Client: The target is a PadR family transcriptional regulator from Nitrospirota: MNRMRHGQGQCKRRLGGSLELMESCILLTLKKQPGHGYELAKSLDTYGIGKRGLGPLYTILNKMEERGLIKSQWDTNSKNGPARRIYEITEDGLAYLELLVGILQETLKTVSSVIDGFNSNGENGS

The starting nanobody, numbered sequentially along its chain, is: QVQLQESGGGLVQAGGSLRLSCAASGSDVSGGLMGWYRQAPGKQREFVAISYGELTTYAGSVKGRFTISRDNAKNTVYLQMNSLEPEDTAVYYCNVILNDQEYWGQGTQVTVSA

Computed backbone of the complex, before any changes:
């Protein structure tokens, strides 16, 4: 596949903020335990993605739920303030996460290859 | 702007087979995340099969019976559905995620009779 021949040499620039990476972090967090939206936002900070407004996060969560990758229900154990949604991963979400990790692994190989090329991999030989 | 058109749905008896096609236009989708979802009446939409390059994944309920494939020259993704069961009855939707944009087809009905 000669993607570079299409004049679009920019697909790699999206690694840190790509939809695949955000979805992977969300699903990994929910694989550990169900959680609220704000806990998911905090988890994205842990992966170095950072939250720049919660609107995009909730848009992604809604789309993932529409695709059956996660599900939500109201947290009825809230003691102070309004009920909040708790999200949890589904079995389909786990299968999708495996695909996403595969995608990230392919991306990692490409990024490593570029870095190795710059570093003149042969500085020390084998 | 990507446009997706599904075809190949219909009525089939249990144990039968169907092949769904999703033709994409407006842009080359071969670099995208491409897949099939389905929604039965009164149920949430669920993922069926997803492909990215040579990577594929399937929902547990269809693994071993359904196969996703693509023909990049025709800008088309396929879903081969074998050993169909009444529980597979649903509207099947093609989905493409390309450059962080998500596109859906209109859906094609698959009905599996006992």
């Amino acid at each position: 596949m000669n993607r570079m021949r299409h004049g679009q040499g920019q697909c790699k620039r999206r690694l840190g903020g790509s939809l695949e990476l955000m979805e992977s972090c969300i699903l990994l967090t929910l694989k550990k335990q169900p959680g609220h939206g704000y806990e998911l936002a905090k988890s994205l900070d842990t992966y170095g993605i950072g939250k720049r407004g919660l609107g995009p996060l909730y848009t992604i969560l809604n789309k993932m739920e529409e695709r059956g990758l996660i599900k939500s229900q109201w947290d009825t154990n809230s003691k102070n303030g309004p009920a909040r949604r708790i999200y949890e991963i589904t079995e389909d979400g786990l299968a999708y996460l495996e695909l996403l990790v595969g995608i990230l692994q392919e991306t990692l190989k490409t990024v490593s290859s570029v870095i190795d090329g710059f570093n003149s991999n042969g500085e020390n030989g084998s | 702007q990507v446009q997706l058109q599904e075809s190949g749905g219909g009525l089939v008896q249990a144990g039968g087979s169907l092949r769904l096609s999703c033709a994409a236009s407006g842009s080359d989708v071969s670099g995208g995340l491409m897949g099939w979802y389905r929604q039965a009446p009164g149920k949430q939409r669920e993922f069926v099969a997803i492909s990215y390059g040579e990577l594929t994944t399937y929902a547990g309920s269809v693994k071993g019976r359904f196969t996703i494939s693509r023909d990049n020259a025709k800008n088309t993704v396929y879903l081969q559905m074998n050993s169909l069961e009444p529980e597979d009855t649903a509207v099947y939707y093609c989905n493409v995620i390309l450059n962080d944009q998500e596109y859906w087809g209109q859906g094609t009905q698959v009905t599996v009779s006992a």

Consultant: All structures and effects on binding here are a prediction model's estimates, not measurements.

Client: The binder's Glu102, in CDR3, forms a salt bridge with the target's Arg67. Is E102Q predicted to be deleterious to binding?

Consultant: No, it is predicted to be neutral. Gln102 hydrogen-bonds to the same arginine, so an uncharged polar partner seems sufficient. The starting sequence remains the working design.

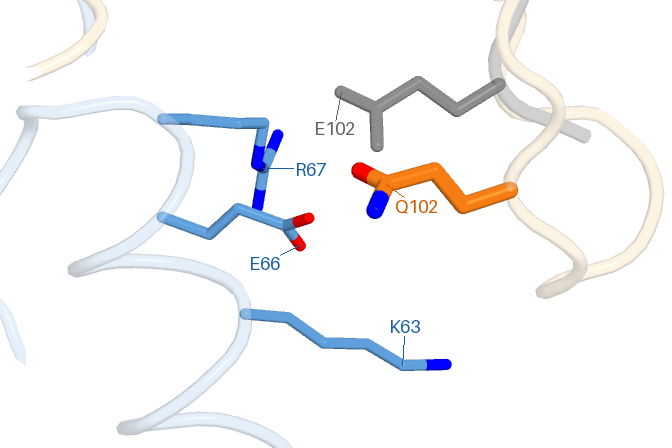
E102Q beside target Arg67, with the old side chain gray, the new one orange and target residues blue. These views use one predicted model apiece and draw its polar contacts as dashes; the text counts only contacts that most of the models share.

Client: Ile97, also in CDR3, rests against the target's Leu19. Is the I97L mutant predicted to bind less well?

Consultant: No, comparable binding is expected, and Ile97 stays. Leucine reaches Leu19 too, probably making it an equivalent hydrophobic partner.

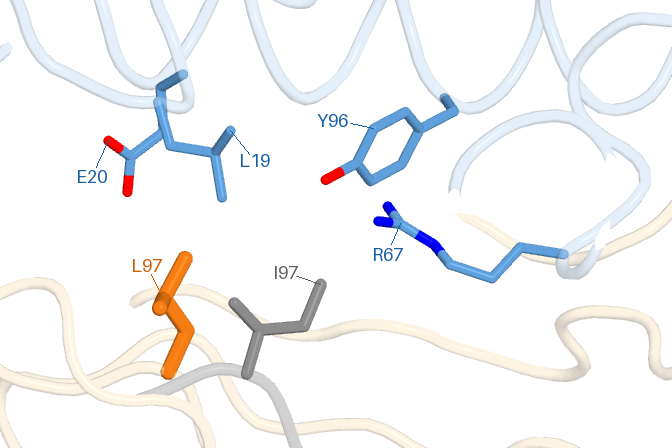
I97L near target Leu19, Glu20, Arg67 and Tyr96.

Client: Thr57 in CDR2 touches the target's Leu99 and hydrogen-bonds to the backbone of its Ala95. Is T57A expected to gain or lose affinity?

Consultant: A gain is predicted, and T57A enters the working design. Alanine gives up the hydrogen bond but still touches Leu99. The binder's Leu55 now meets that leucine too, and its Asp100 meets target Ser18. A smaller side chain may let CDR2 settle closer.

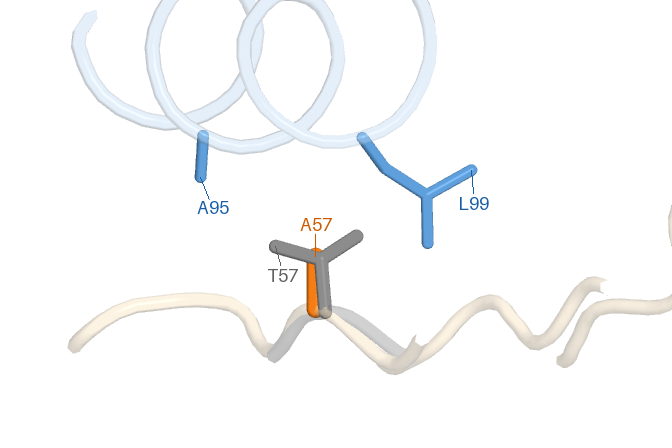
T57A beside target Ala95 and Leu99.

Client: The binder's Leu33 grazes target Glu20, Tyr96, Leu99, Leu100 and Ile103, its Glu54 has no stable contact, and its Ala57 touches Leu99. After L33I, E54D and A57T together, is it predicted to bind more or less avidly?

Consultant: Less avidly, the predictions suggest, so none is kept. Ile33 lies against target Glu20 and Ile103, Asp54 finds no partner, and Thr57 touches Leu99. Undoing the helpful alanine is a plausible cause, though the three effects cannot be separated.

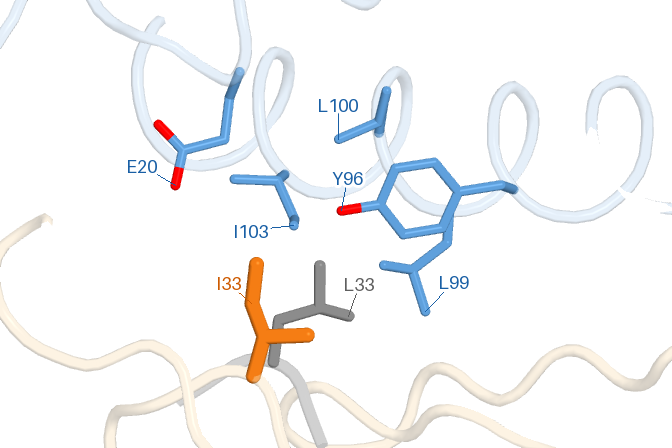
L33I among target Glu20, Tyr96, Leu99 and Ile103.

Client: Is L33F alone, at that lightly engaged CDR1 position, deleterious?

Consultant: Yes, it is predicted to be, and Leu33 stays. The ring presses on target Glu20, Leu99, Leu100 and Ile103, but binder Asp100 loses target Ser18 and Leu19, and binder Trp104 loses Arg67. Extra bulk here may lever CDR3 away.

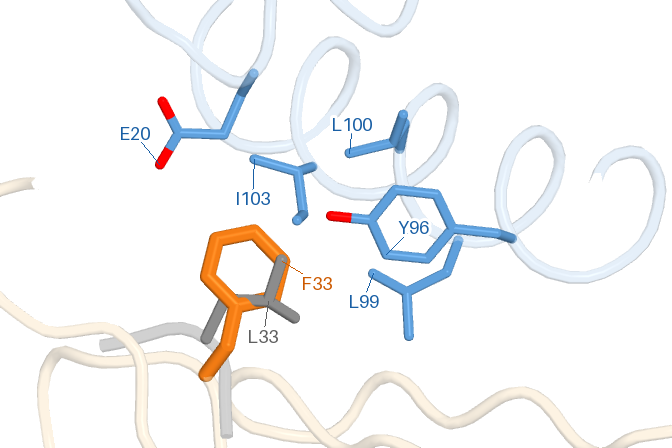
L33F among target Glu20, Leu99, Leu100 and Ile103.

Client: Binder Leu55 touches target Leu99 and Gly102. In CDR3, Asp100 meets target Ser18 and the Leu19 backbone, while Glu102 pairs with Arg67. Is weaker binding predicted for L55F, D100N and E102L combined?

Consultant: Yes, far weaker binding is predicted, and the mutant is dropped. It cannot be placed reliably on the target, so no contacts show which substitution is responsible.

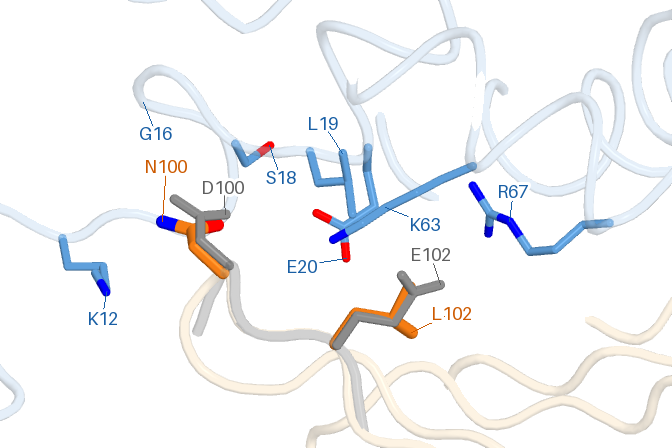
D100N and E102L laid onto the earlier pose, near target Ser18, Leu19 and Arg67.

Client: Is L55G alone, at the leucine touching target Leu99 and Gly102, expected to gain or lose affinity?

Consultant: A large loss is predicted, with no dependable binding mode, so Leu55 stays. Target Gly102 has no side chain, which presumably leaves a hollow on the helix for leucine to fill. Glycine in the binder cannot fill it and may also loosen CDR2.

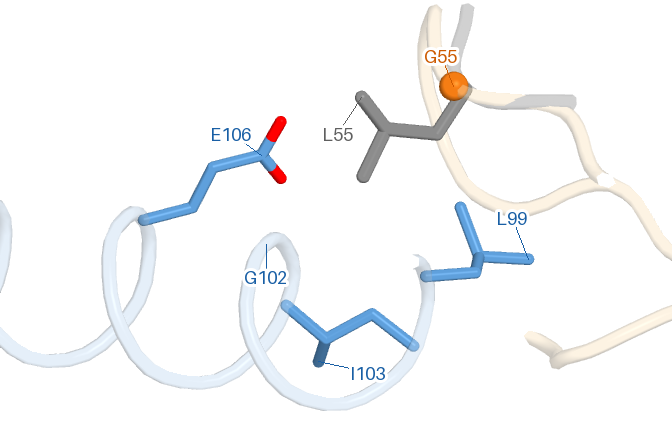
L55G opposite target Leu99, Gly102 and Ile103.

Client: Binder Ala57 sits against target Leu99. After A57W, is the modelled binding more or less avid?

Consultant: Far less avid, by prediction, and alanine is retained. No trustworthy complex emerges. Tryptophan is probably too large for a spot where alanine already outdoes threonine.

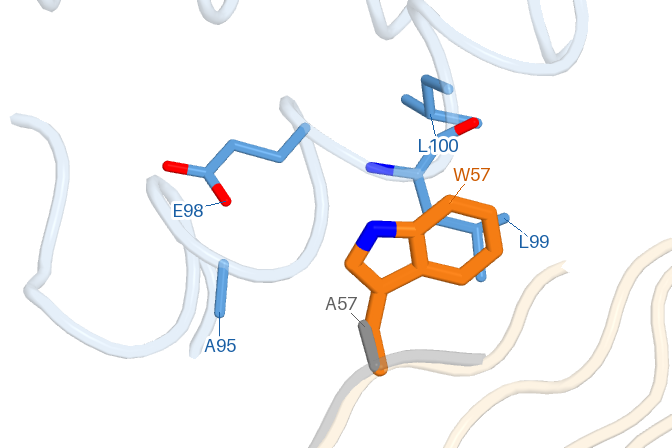
A57W laid onto the earlier pose, near target Ala95, Glu98 and Leu99.

Client: Back at binder Ile97, which touches target Leu19, is I97R deleterious?

Consultant: No, it is predicted to be advantageous, and it joins the working design. Arg97 keeps the Leu19 contact, forms salt bridges with target Glu20 and Glu23, and hydrogen-bonds to Tyr96. Its long stem can pack while its tip reaches the acids. That apparently outweighs the nearby positive charge of target Arg67 and the loss of some contacts from binder Asp100.

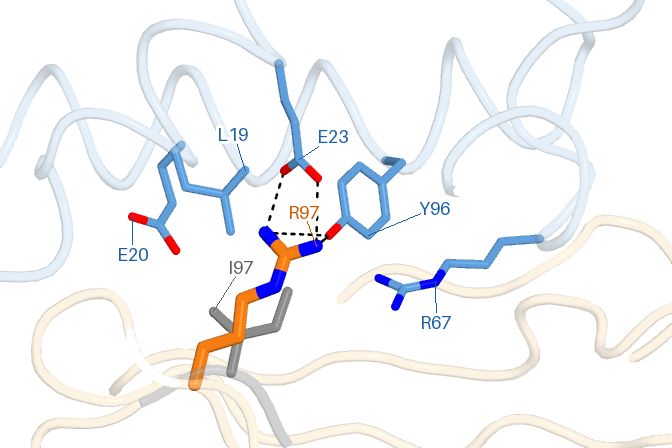
I97R among target Leu19, Glu20, Glu23, Arg67 and Tyr96.

Client: Tyr52 in CDR2 lies against target Leu15, Ile103 and Glu106. Is Y52F predicted to bind less well than the working design?

Consultant: No, similar binding is expected, so Tyr52 remains. Phenylalanine touches the same residues, suggesting that the ring matters more than the hydroxyl.

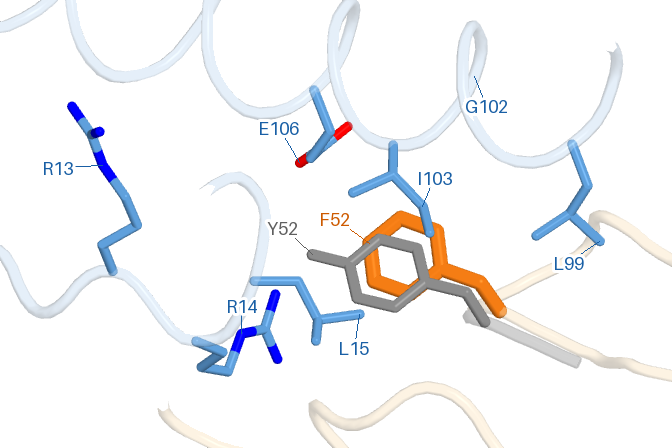
Y52F beside target Leu15, Ile103 and Glu106.

Client: Binder Glu102 still pairs with target Arg67. Assess whether E102R is expected to gain or lose affinity.

Consultant: It is predicted to lose a great deal, and is set aside. The binder finds no convincing placement. Since glutamine is tolerated, the likely trouble is repulsion between two arginines, more than the missing salt bridge.

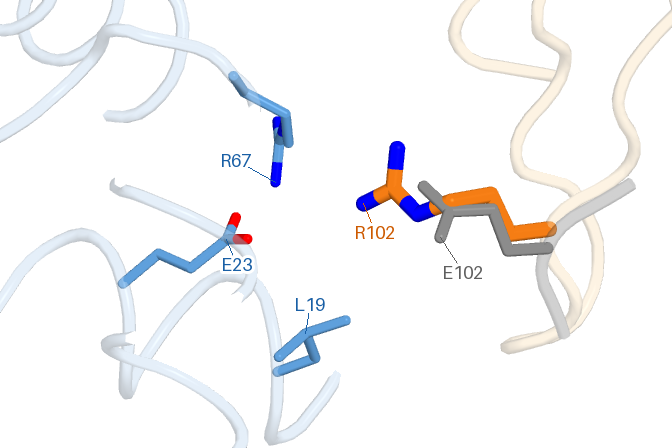
E102R near target Leu19, Glu23 and Arg67.

Client: With L55V, again at the leucine covering target Leu99 and Gly102, is the nanobody predicted to bind more or less avidly?

Consultant: Less avidly, as modelled, so leucine stays. Valine keeps Leu99 but no longer reaches Gly102. Together with the glycine mutant, this suggests that the position needs length as well as hydrophobicity.

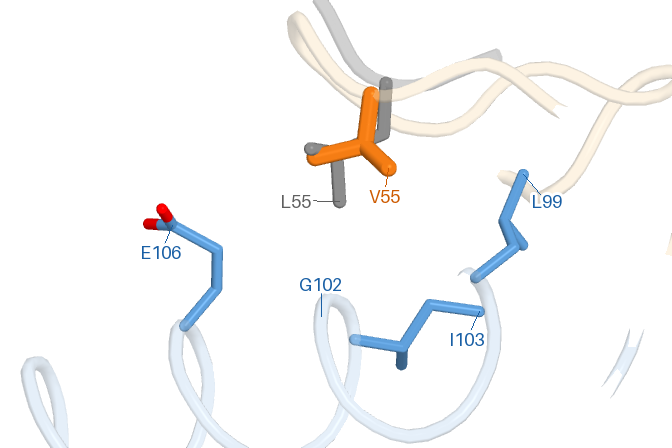
L55V opposite target Leu99 and Gly102.

Client: Gly53 in CDR2 makes no lasting contact with the target. Is G53D deleterious?

Consultant: Yes, severely so in the prediction, and glycine is kept. The binder docks differently, with Asp53 only brushing target Arg67. Glycine may permit a loop shape that aspartate disfavors, so a residue can matter without touching the target.

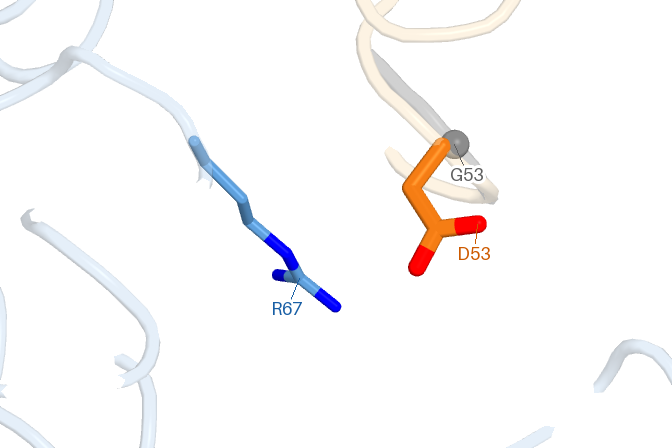
G53D near target Arg67, with the old binder laid onto the new pose.

Client: Binder Asp100 now hydrogen-bonds to target Ser18 and lies near the similarly charged Glu20. Is weaker binding predicted for D100L?

Consultant: No, comparable binding is expected, and the working design is unchanged. Leu100 has no consistent partner. Losing the hydrogen bond and relieving the repulsion may roughly cancel.

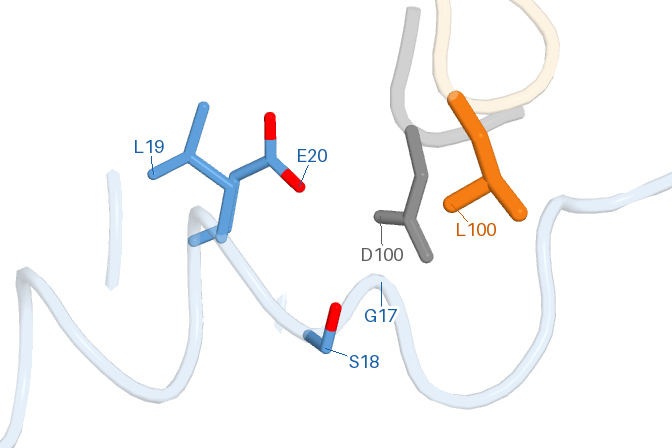
D100L near target Ser18, Leu19 and Glu20.

Client: Is A57F, at the alanine next to target Leu99, predicted to gain or lose affinity?

Consultant: It is expected to lose affinity, so Ala57 stays. The ring touches target Ala95, Glu98 and Leu99, but binder Phe47 trades target Leu69 and Tyr96 for Ala95, and binder Gly60 loses a backbone hydrogen bond to target Asp92. Bulk here seems to displace neighboring contacts.

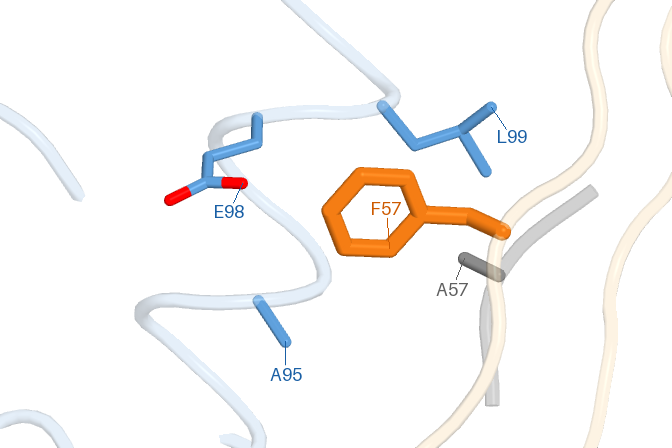
A57F beside target Ala95, Glu98 and Leu99.

Client: Ala59 in CDR2 only just reaches target Asp92. After A59K, is the modelled binding more or less avid?

Consultant: More avid, the prediction indicates, and A59K is carried forward. Lys59 lies along Asp92 and forms a salt bridge with it, apparently supplying the reach and charge that alanine lacks.

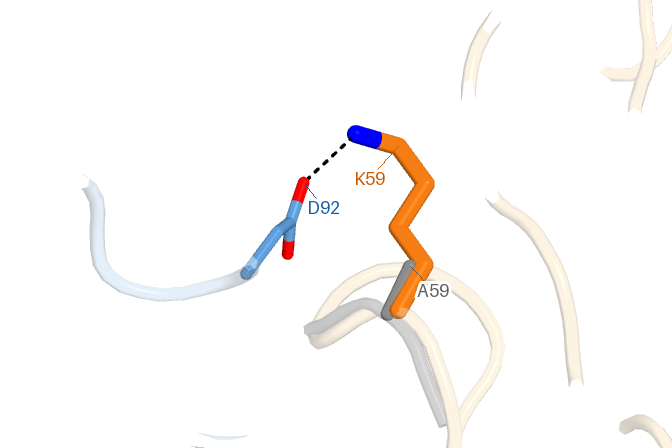
A59K beside target Asp92.

Client: Binder Tyr52 now touches target Arg14 and Ile103, and binder Gly53 grazes Arg14. Binder Arg97 engages target Leu19, Glu20 and Glu23. Is the combination of Y52V, G53D and R97N deleterious?

Consultant: Yes, it is predicted to be highly deleterious, and none is adopted. There is no reliable complex to inspect. G53D is very damaging alone and might suffice, though removing the ring and the salt bridges could add to the harm.

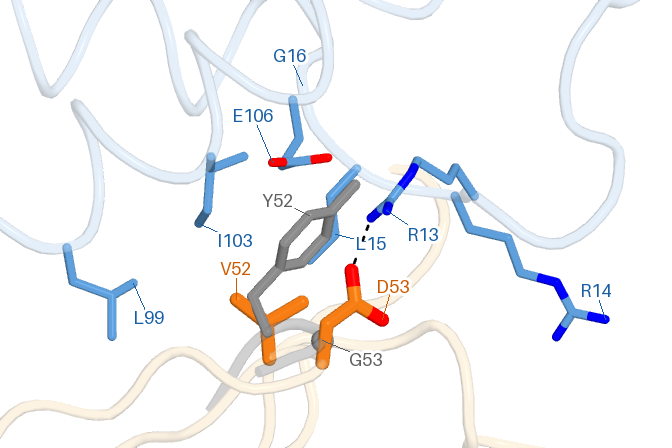
Y52V and G53D near target Arg14, Leu15 and Ile103.

Client: In the binder, Gly31 skims target Arg14, Ile50 rests on target Tyr96 and Leu99, and Tyr52 meets Arg14 and Ile103. Is a mutant with G31L, I50E and Y52W expected to gain or lose affinity?

Consultant: It is predicted to gain, and all three are kept. Leu31 packs against Arg14, Glu50 retains Tyr96 and Leu99, and Trp52 spans target Arg14, Leu15, Ile103 and Glu106. Binder Tyr37 also gains a hydrogen bond to target Arg67, while binder Gly60 loses its bond to Asp92. Broader packing around the Arg14 loop may explain the gain, but no single substitution can be credited.

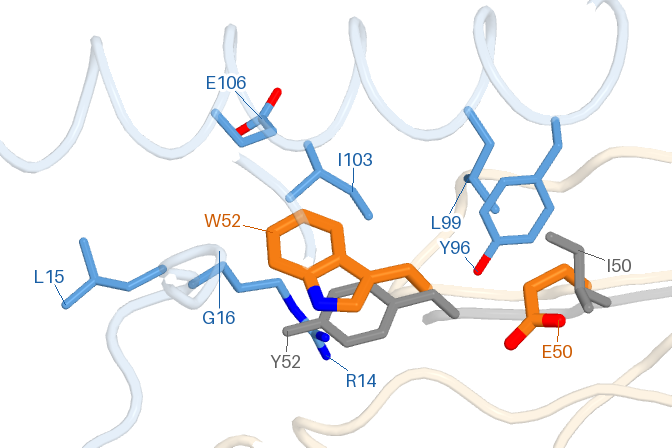
Y52W and I50E among target Arg14, Leu15, Tyr96, Leu99, Ile103 and Glu106.

Client: Which design is best overall?

Consultant: The one carrying G31L, I50E, Y52W, T57A, A59K and I97R, predicted to bind far better than the start: QVQLQESGGGLVQAGGSLRLSCAASGSDVSLGLMGWYRQAPGKQREFVAESWGELTAYKGSVKGRFTISRDNAKNTVYLQMNSLEPEDTAVYYCNVRLNDQEYWGQGTQVTVSA

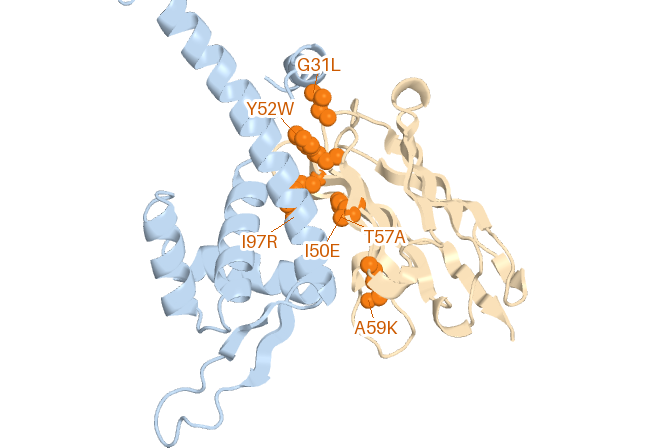
The final complex, with the target pale blue, the binder pale orange and side chains that differ from the start as orange spheres.

Client: What does this target want from a binder?

Consultant: The predictions favor matched charges around a snug hydrophobic patch. Binder Arg97 pairs with target Glu20 and Glu23, and binder Lys59 with Asp92. Target Arg67 accepts glutamate or glutamine at binder position 102 and is also held by framework Tyr37, Phe47 and Trp104.

Against the target helix bearing Leu99, Gly102 and Ile103, they favor a small alanine at binder position 57, leucine's reach at 55 and an aromatic ring at 52. Trp52, Leu31 and Glu50 are supported only as a set, while position 100 tolerates either aspartate or leucine.

They argue against a positive charge at 102, shorter side chains at 55, aspartate in place of Gly53, and large rings at 33 or 57, where added local contacts can cost others across the interface.